# Tuning a minibinder against a DUF523 protein

The surface this binder covered was mostly loops and strands: a proline-rich stretch beside an exposed isoleucine, a strand carrying a glutamate, and a cluster of lysines. It belongs to a DUF523 domain-containing protein from Campylobacterota.

Target sequence: MKKAMISECMLGVACRYDGKSKPLDEKILEKLKEKYELIPFCPESFSLPTPRPPARFIGDRIIDINGIDKTAEFLAGAREALRICKENNIKIFIGKEKSPSCGVKKTSAYVNGCECKCDAPGFTSKLLKEEGIELISEWDLSS

Starting 79-residue minibinder: DRLLRLIINLIEMLIRIKKARKTTESEEIKKKFDNLAEKIMKFIEKLKEERGKNIDEKRFYELYGEYDDILDEYLDIMQ

Here is the predicted structure of the unmutated complex.
């Protein structure tokens, strides 16, 4: 059975910045488990506490709502995700959309002082894609 | 006052939704605007109630998460 890394919050782990989870629908998750051995990981909670100030892209940097640059912490989480994928021969990452770390099609950003969703992968997804790992968006999952 | 800033942003979303609704011909999209506007109005009332209390950082991040979900829905429908 193929291994796939998955954003940990989609398995119901309370690792999001707000201390909550975003679990997948049970039927979708059951089908996913039939297809893959799921390896959970949260790049943000690897390097940052839970809960934590929400953060967004500003340009190529990650800045939290207190104005603190968190880019290094996001990169550390992305590198750990990559290390786990290489060590365990994981070729697939299933990402939580709109996350500045795990977004596949869209990420949260500030553009011209406004909150938006940008058509770009998050920090972790981008690094994994560059290393040849296939990205699967939560929006493309079906039961 | 961080909660007040969220309330102001939500009110701005309501104004833009009402304007967009006036020029929309699709009844299906009009229903989506109405449903979102109701969610926003309810959440504003929740934020006003929370604003009357000295909430800690953990509670604020929880409320911000709810705000974020509404913002995501708003950005999706307004594109």
């Amino acid at each position: 059975m193929k291994k796939a890394m998955i954003s940990e919050c989609m398995l119901g782990v309370a690792c999001r910045y707000d201390g909550k989870s975003k679990p997948l629908d049970e039927k979708i998750l059951e089908k996913l488990k039939e297809k893959y051995e799921l390896i959970p990981f949260c790049p943000e909670s690897f390097s940052l506490p839970t809960p934590r100030p929400p953060a967004r892209f500003i340009g190529d940097r990650i800045i939290d709502i207190n104005g603190i640059d968190k880019t290094a912490e996001f990169l550390a989480g992305a590198r750990e995700a990559l290390r786990i994928c290489k060590e365990n021969n994981i070729k697939i990452f299933i990402g939580k959309e709109k996350s500045p770390s795990c977004g596949v099609k869209k990420t949260s950003a500030y553009v011209n002082g406004c909150e938006c969703k940008c058509d770009a992968p998050g920090f972790t997804s981008k690094l994994l894609k560059e290393e040849g790992i296939e990205l699967i968006s939560e929006w493309d999952l079906s039961s | 006052d961080r909660l007040l800033r969220l309330i102001i942003n939500l009110i701005e979303m309501l104004i833009r939704i009402k304007k967009a609704r006036k020029t929309t011909e699709s009844e299906e999209i009009k229903k989506k605007f109405d449903n979102l506007a109701e969610k926003i109005m309810k959440f504003i009332e929740k934020l006003k109630e929370e604003r009357g209390k000295n909430i800690d950082e953990k509670r604020f991040y929880e409320l911000y998460g709810e705000y974020d979900d509404i913002l995501d829905e708003y950005l999706d429908i307004m594109q």

Every structure and outcome here came from computer prediction rather than measurement. Each candidate was built on the best design so far, the baseline, and compared with it.

The binder's third helix made the starting contacts, with F60, Y61 and Y64 lying over the target's prolines and I65. Mutations always refer to the binder.

## Y64->W + L75->D

Y64 lay against target P54 and I65 and hydrogen-bonded to E115, while L75 touched target C116 and K117. Together, the mutations produced a large gain in predicted binding, setting a new baseline.

W64 kept those partners, without the hydrogen bond, and added target Y17. D75 formed salt bridges with target K98 and K106. A broader ring and an acid among lysines could both have helped.

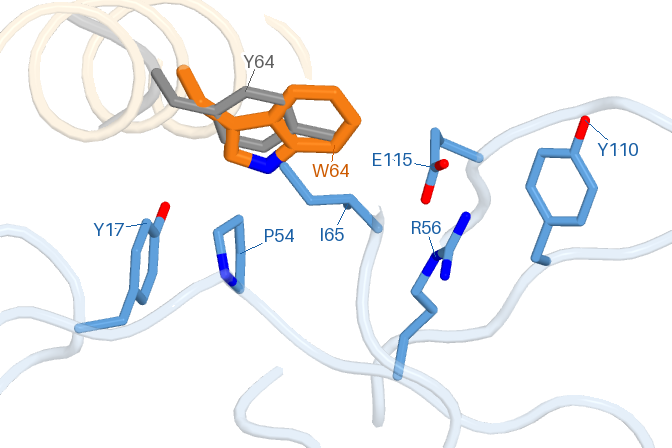
Y64->W near target Y17, P54, I65 and E115, with the old side chain gray, the new one orange and target residues blue. Only one of the repeated predictions is pictured each time, with dashes for its possible hydrogen bonds; the text goes by what most predictions agree on, which may be fewer bonds.

## G65->I + D75->Y

Binder G65 grazed target Y17 and D18, and D75 paired with the lysines. This candidate was a far weaker predicted hit than the baseline and was dropped.

It could not be placed reliably on the target. Crowding at position 65 or the loss of D75's charge may have been responsible.

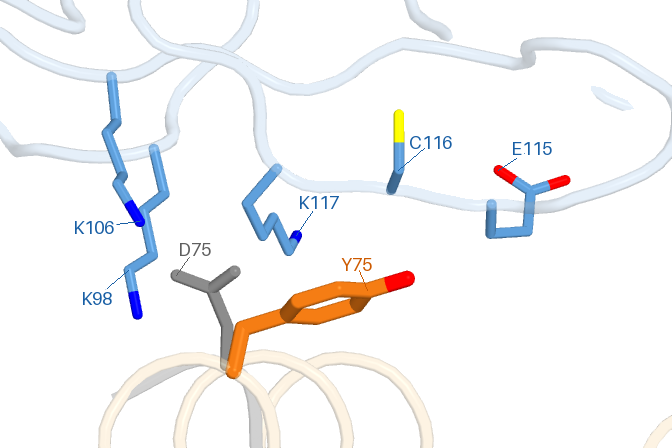
D75->Y, laid onto the earlier design's pose, near target K98, K106 and K117.

## R2->Q + I11->R + Y67->F

R2 brushed target N66, while I11 and Y67 had no lasting contact in the baseline. Predicted engagement of the target intensified, and all three mutations were kept.

Q2 hydrogen-bonded to target N66 and the I65 backbone, F67 settled against target E115, and R11 stayed clear. Either new contact might explain the gain.

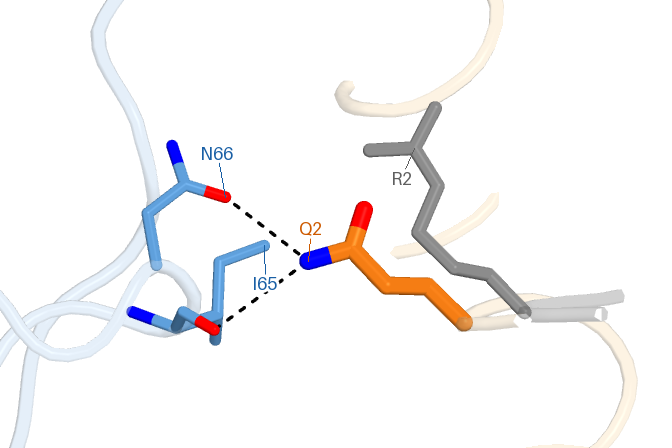
R2->Q beside target I65 and N66.

## R5->G + E12->R + E62->D

None of the original residues touched the target consistently. The mutant was expected to bind less avidly than the baseline, which stayed in place.

R12 reached target C114 and hydrogen-bonded to the G113 backbone, but binder Y61 lost touch with target D18. Glycine may also have loosened the first helix.

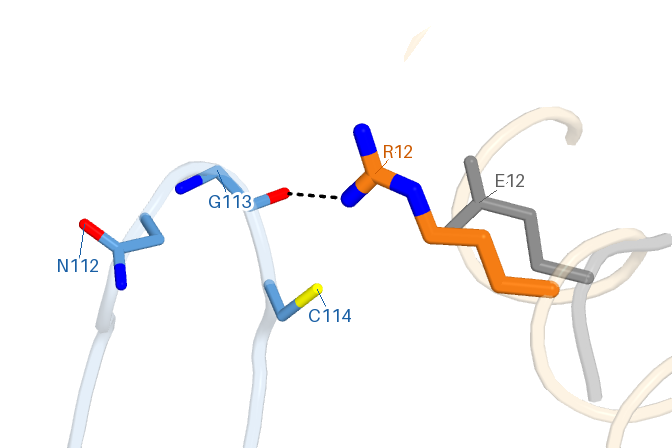
E12->R near target N112, G113 and C114.

## F60->M + W64->F + D75->E

F60 rested on target I65, W64 spanned target Y17, P54, I65 and E115, and D75 bridged the lysines. The mutations produced a large loss in predicted binding and were discarded.

M60 drew away from the target, F64 no longer reached target E115, and E75 lost the salt bridges. Each replacement was chemically conservative, suggesting that size and reach mattered in at least one place.

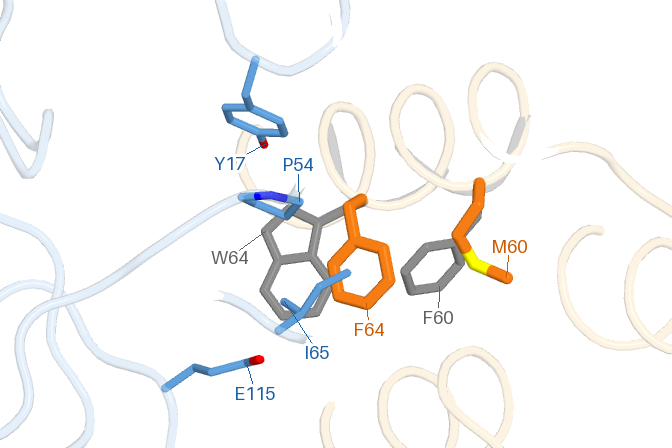
W64->F and F60->M near target Y17, P54, I65 and E115.

## E62->Q + F67->Y + L71->F

E62 had no stable partner, F67 leaned on target E115, and L71 lay along target E115, C116 and K117. This candidate was a weaker predicted hit, so the baseline held.

Q62 only skimmed the target, Y67 loosened against target E115, and F71 lost target C116. Binder W64 also left target E115, so the bulkier pair may have fitted this strand poorly.

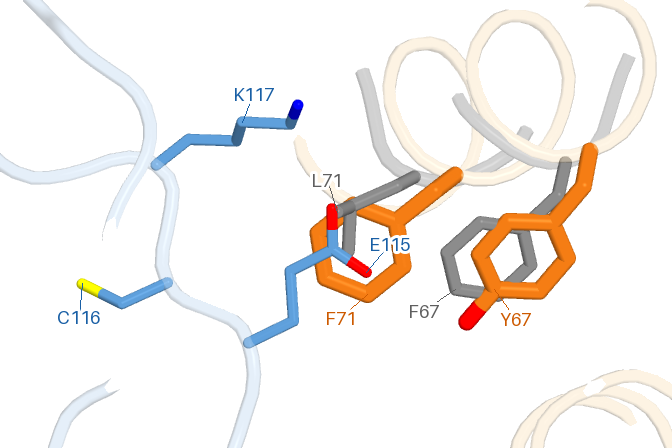
L71->F and F67->Y beside target E115, C116 and K117.

## L71->N

L71 still lay along target E115, C116 and K117. With asparagine there, modelled engagement intensified, and this candidate became the baseline.

N71 hydrogen-bonded to the backbone of target E115 and still touched K117. As the only mutation, it earned the credit, probably because an amide can satisfy an exposed strand backbone and leucine cannot.

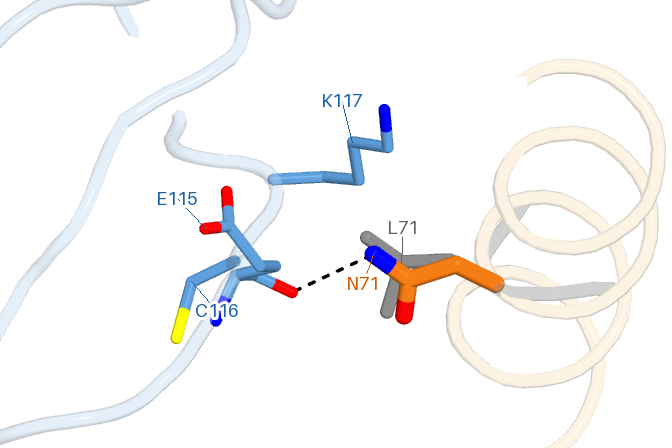
L71->N beside target E115, C116 and K117.

## Q2->E + F60->V + D72->L

Q2 bonded to the backbone of target I65, and F60 covered its side chain. D72 held target K98 through a backbone hydrogen bond and K117 through a salt bridge. The mutant was predicted to bind far less avidly and was set aside.

No dependable binding arrangement emerged. Losing an aromatic ring and an acid facing lysines could each have been costly.

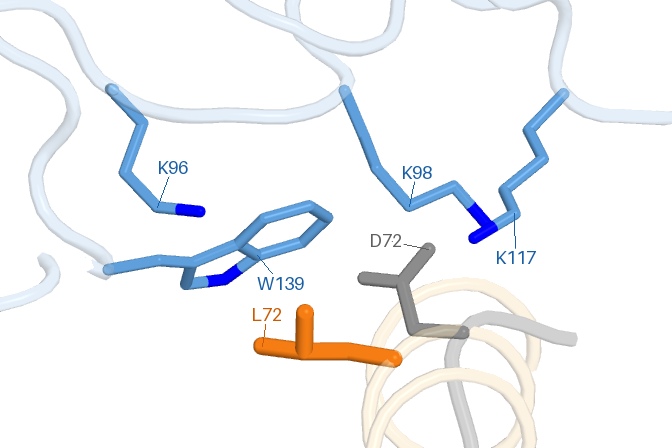
D72->L near target K96, K98, K117 and W139.

## E62->Q + N71->L + M78->Q

E62 grazed target D18, N71 bonded to the target's E115 backbone, and M78 had no regular contact. The mutations produced no net change in predicted binding and were not adopted.

L71 traded the hydrogen bond for its old packing, while the glutamines added no real contact. They may have offset the leucine's cost, though the contacts did not show how.

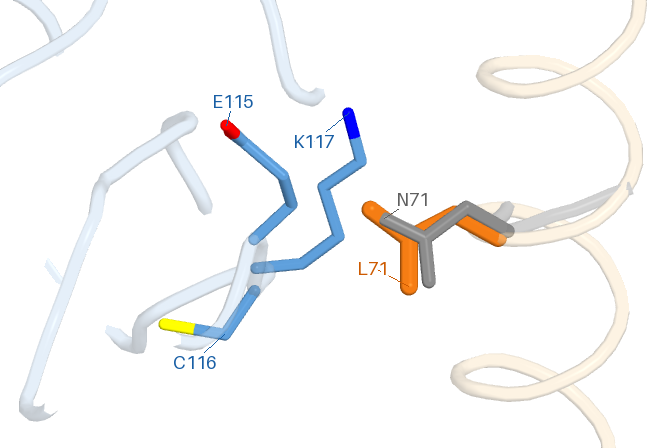
N71->L near target E115, C116 and K117.

## Q2->R + F67->Y + D75->L

Q2 bonded to the target's I65 backbone, F67 met target E115, and D75 paired with target K98 and K106. Restoring these starting residues gave a weaker predicted hit, leaving the baseline unchanged.

R2 and L75 only brushed the target, and Y67 lost steady contact. The missing hydrogen bond and salt bridges offered a likely explanation.

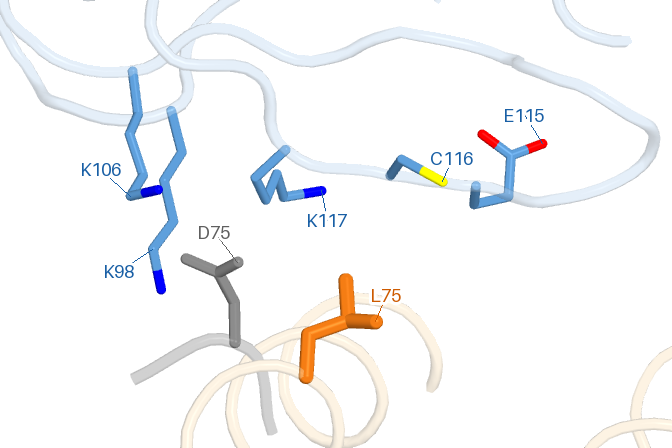
D75->L near target K98, K106 and K117.

## E25->K + N71->L

E25 sat in a loop without a target partner, and N71 held its bond to the target's E115 backbone. Predicted engagement waned, and neither mutation was kept.

K25 found no partner, and L71 again replaced the hydrogen bond with packing. That fitted a preference for asparagine, although extra positive charge could also have hurt against a lysine-rich surface.

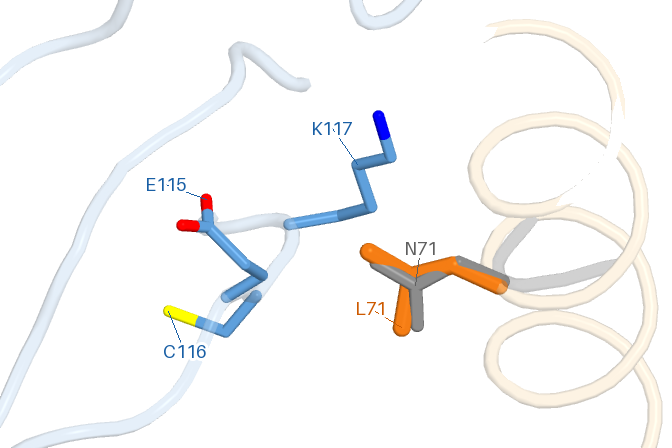
N71->L alongside target E115, C116 and K117.

## Q2->V + N9->Y + F67->K

Q2 bonded to the target's I65 backbone, N9 skimmed target G113, C114 and E115, and F67 rested on that glutamate. The mutant was expected to bind far less avidly and went no further.

Its position on the target was uncertain. Lysine might have paired with target E115, but any such benefit apparently failed to make up for the other changes.

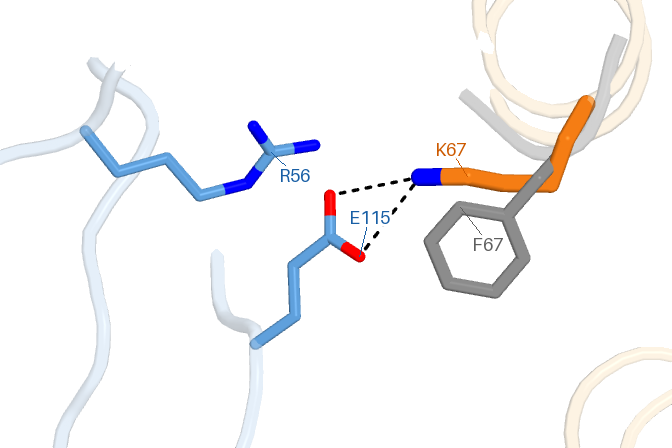
F67->K near target R56 and E115.

## N9->M + I40->T + E62->Q

N9 and E62 lightly touched the target, near E115 and D18 respectively, while I40 in the second helix had no contact. These mutations produced a gain in predicted binding and entered the baseline.

M9 and Q62 remained marginal and T40 stayed clear, so their contacts did not explain the gain. Elsewhere, binder R5 bonded to the target's I65 backbone, K58 met target P51 and D75 nestled against target K106, suggesting a subtle reseating.

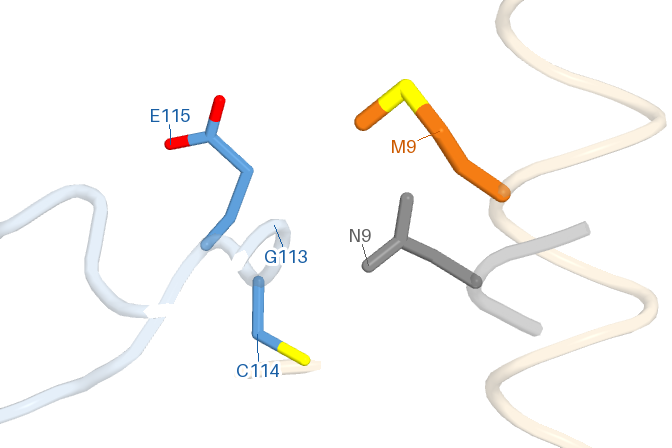
N9->M near target G113, C114 and E115.

## Q62->Y + G65->N

Q62 grazed target D18, and binder G65 grazed target Y17 and D18. This candidate was a far weaker predicted hit and was rejected.

It had no trustworthy placement. Both replacements of G65 had now coincided with that result, hinting at little room for a side chain, though neither was tested alone.

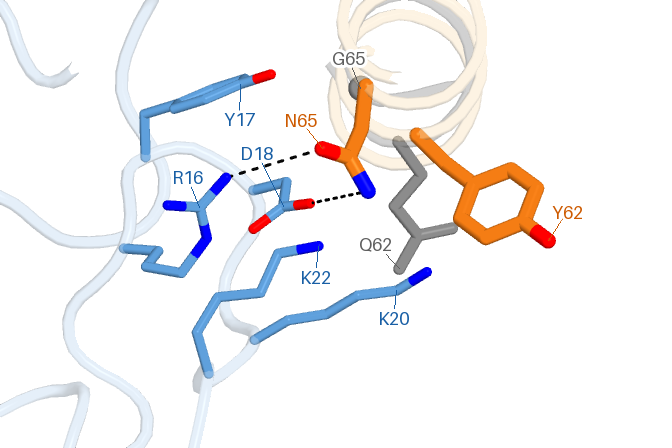
G65->N and Q62->Y near target R16, Y17, D18, K20 and K22.

## D76->S

D76 formed a salt bridge with target K98. With serine there, modelled engagement waned sharply, so the aspartate stayed.

S76 had no lasting contact, and binder F67 and N71 lost their hold on target E115. Binder D72 picked up a bridge to target K98, evidently without compensating. The acid at 76 probably helped seat this end of the helix.

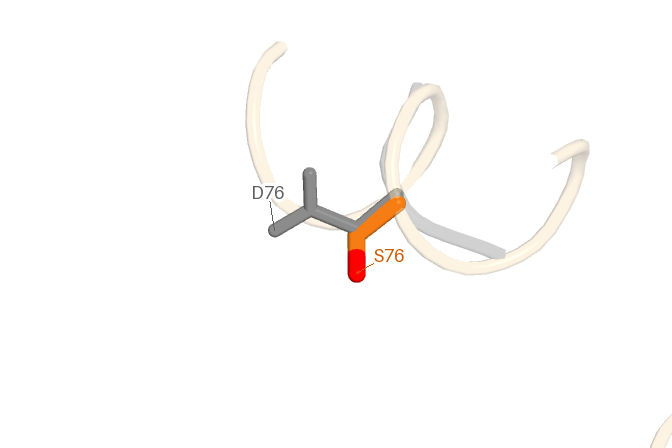
D76->S, with the old binder laid onto the new pose and no target residue close enough to draw.

## R5->Y + M9->Y + E12->D

R5 touched target I65 and bonded to its backbone, despite the like charge of target R56 nearby. M9 brushed target E115, and E12 had no partner. The mutant was predicted to bind far less avidly and was not kept.

Y5 lay against target E115, which binder W64 and F67 both lost, while Y9 and D12 contributed little. The tyrosine at 5 may have displaced better contacts.

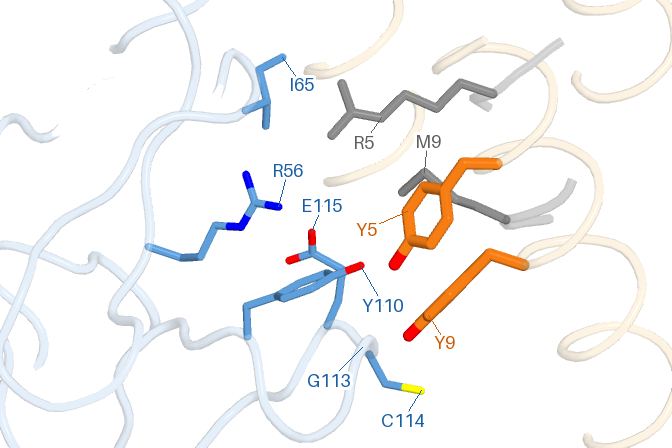
R5->Y and M9->Y near target R56, I65, Y110 and E115.

## The best design

The candidate that added N9->M + I40->T + E62->Q finished on top. It also carried R2->Q + I11->R + Y64->W + Y67->F + L71->N + L75->D, and was predicted to bind far better than the start, with a confidently modelled interface.

Final sequence: DQLLRLIIMLREMLIRIKKARKTTESEEIKKKFDNLAEKTMKFIEKLKEERGKNIDEKRFYQLWGEFDDINDEYDDIMQ

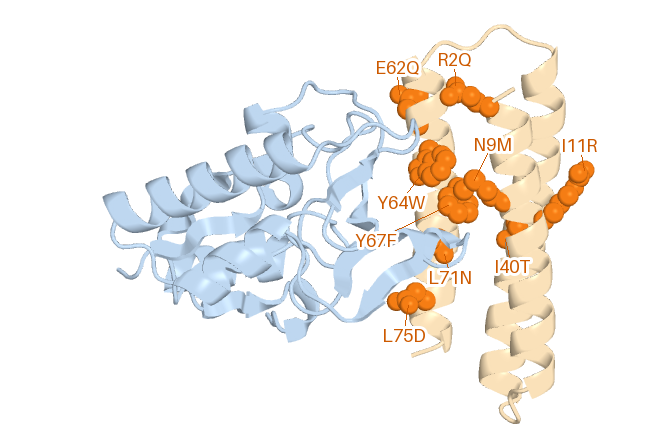
The final complex, with the target pale blue, the binder pale orange and side chains that differ from the start as orange spheres.

## What this target wanted

The predictions favored aromatic residues along the third helix: F60 on target I65, Y61 across target P51 to P54, W64 between target Y17 and E115, and F67 against that glutamate. Beside them, N71 supplied an amide for the target's strand backbone, while R5 reached the target's I65 backbone from the first helix.

They also favored aspartates facing lysines, with binder D68, D69, D72, D75 and D76 pairing with target K22, K98, K106 and K117. Only N71 and D76 were tested by single mutations, so the other preferences were more tentative.

The changes to avoid, by these predictions, were removing those acids, lengthening D75, replacing the rings at 60 and 64 with smaller side chains, and adding bulk at 65, 67 or 71.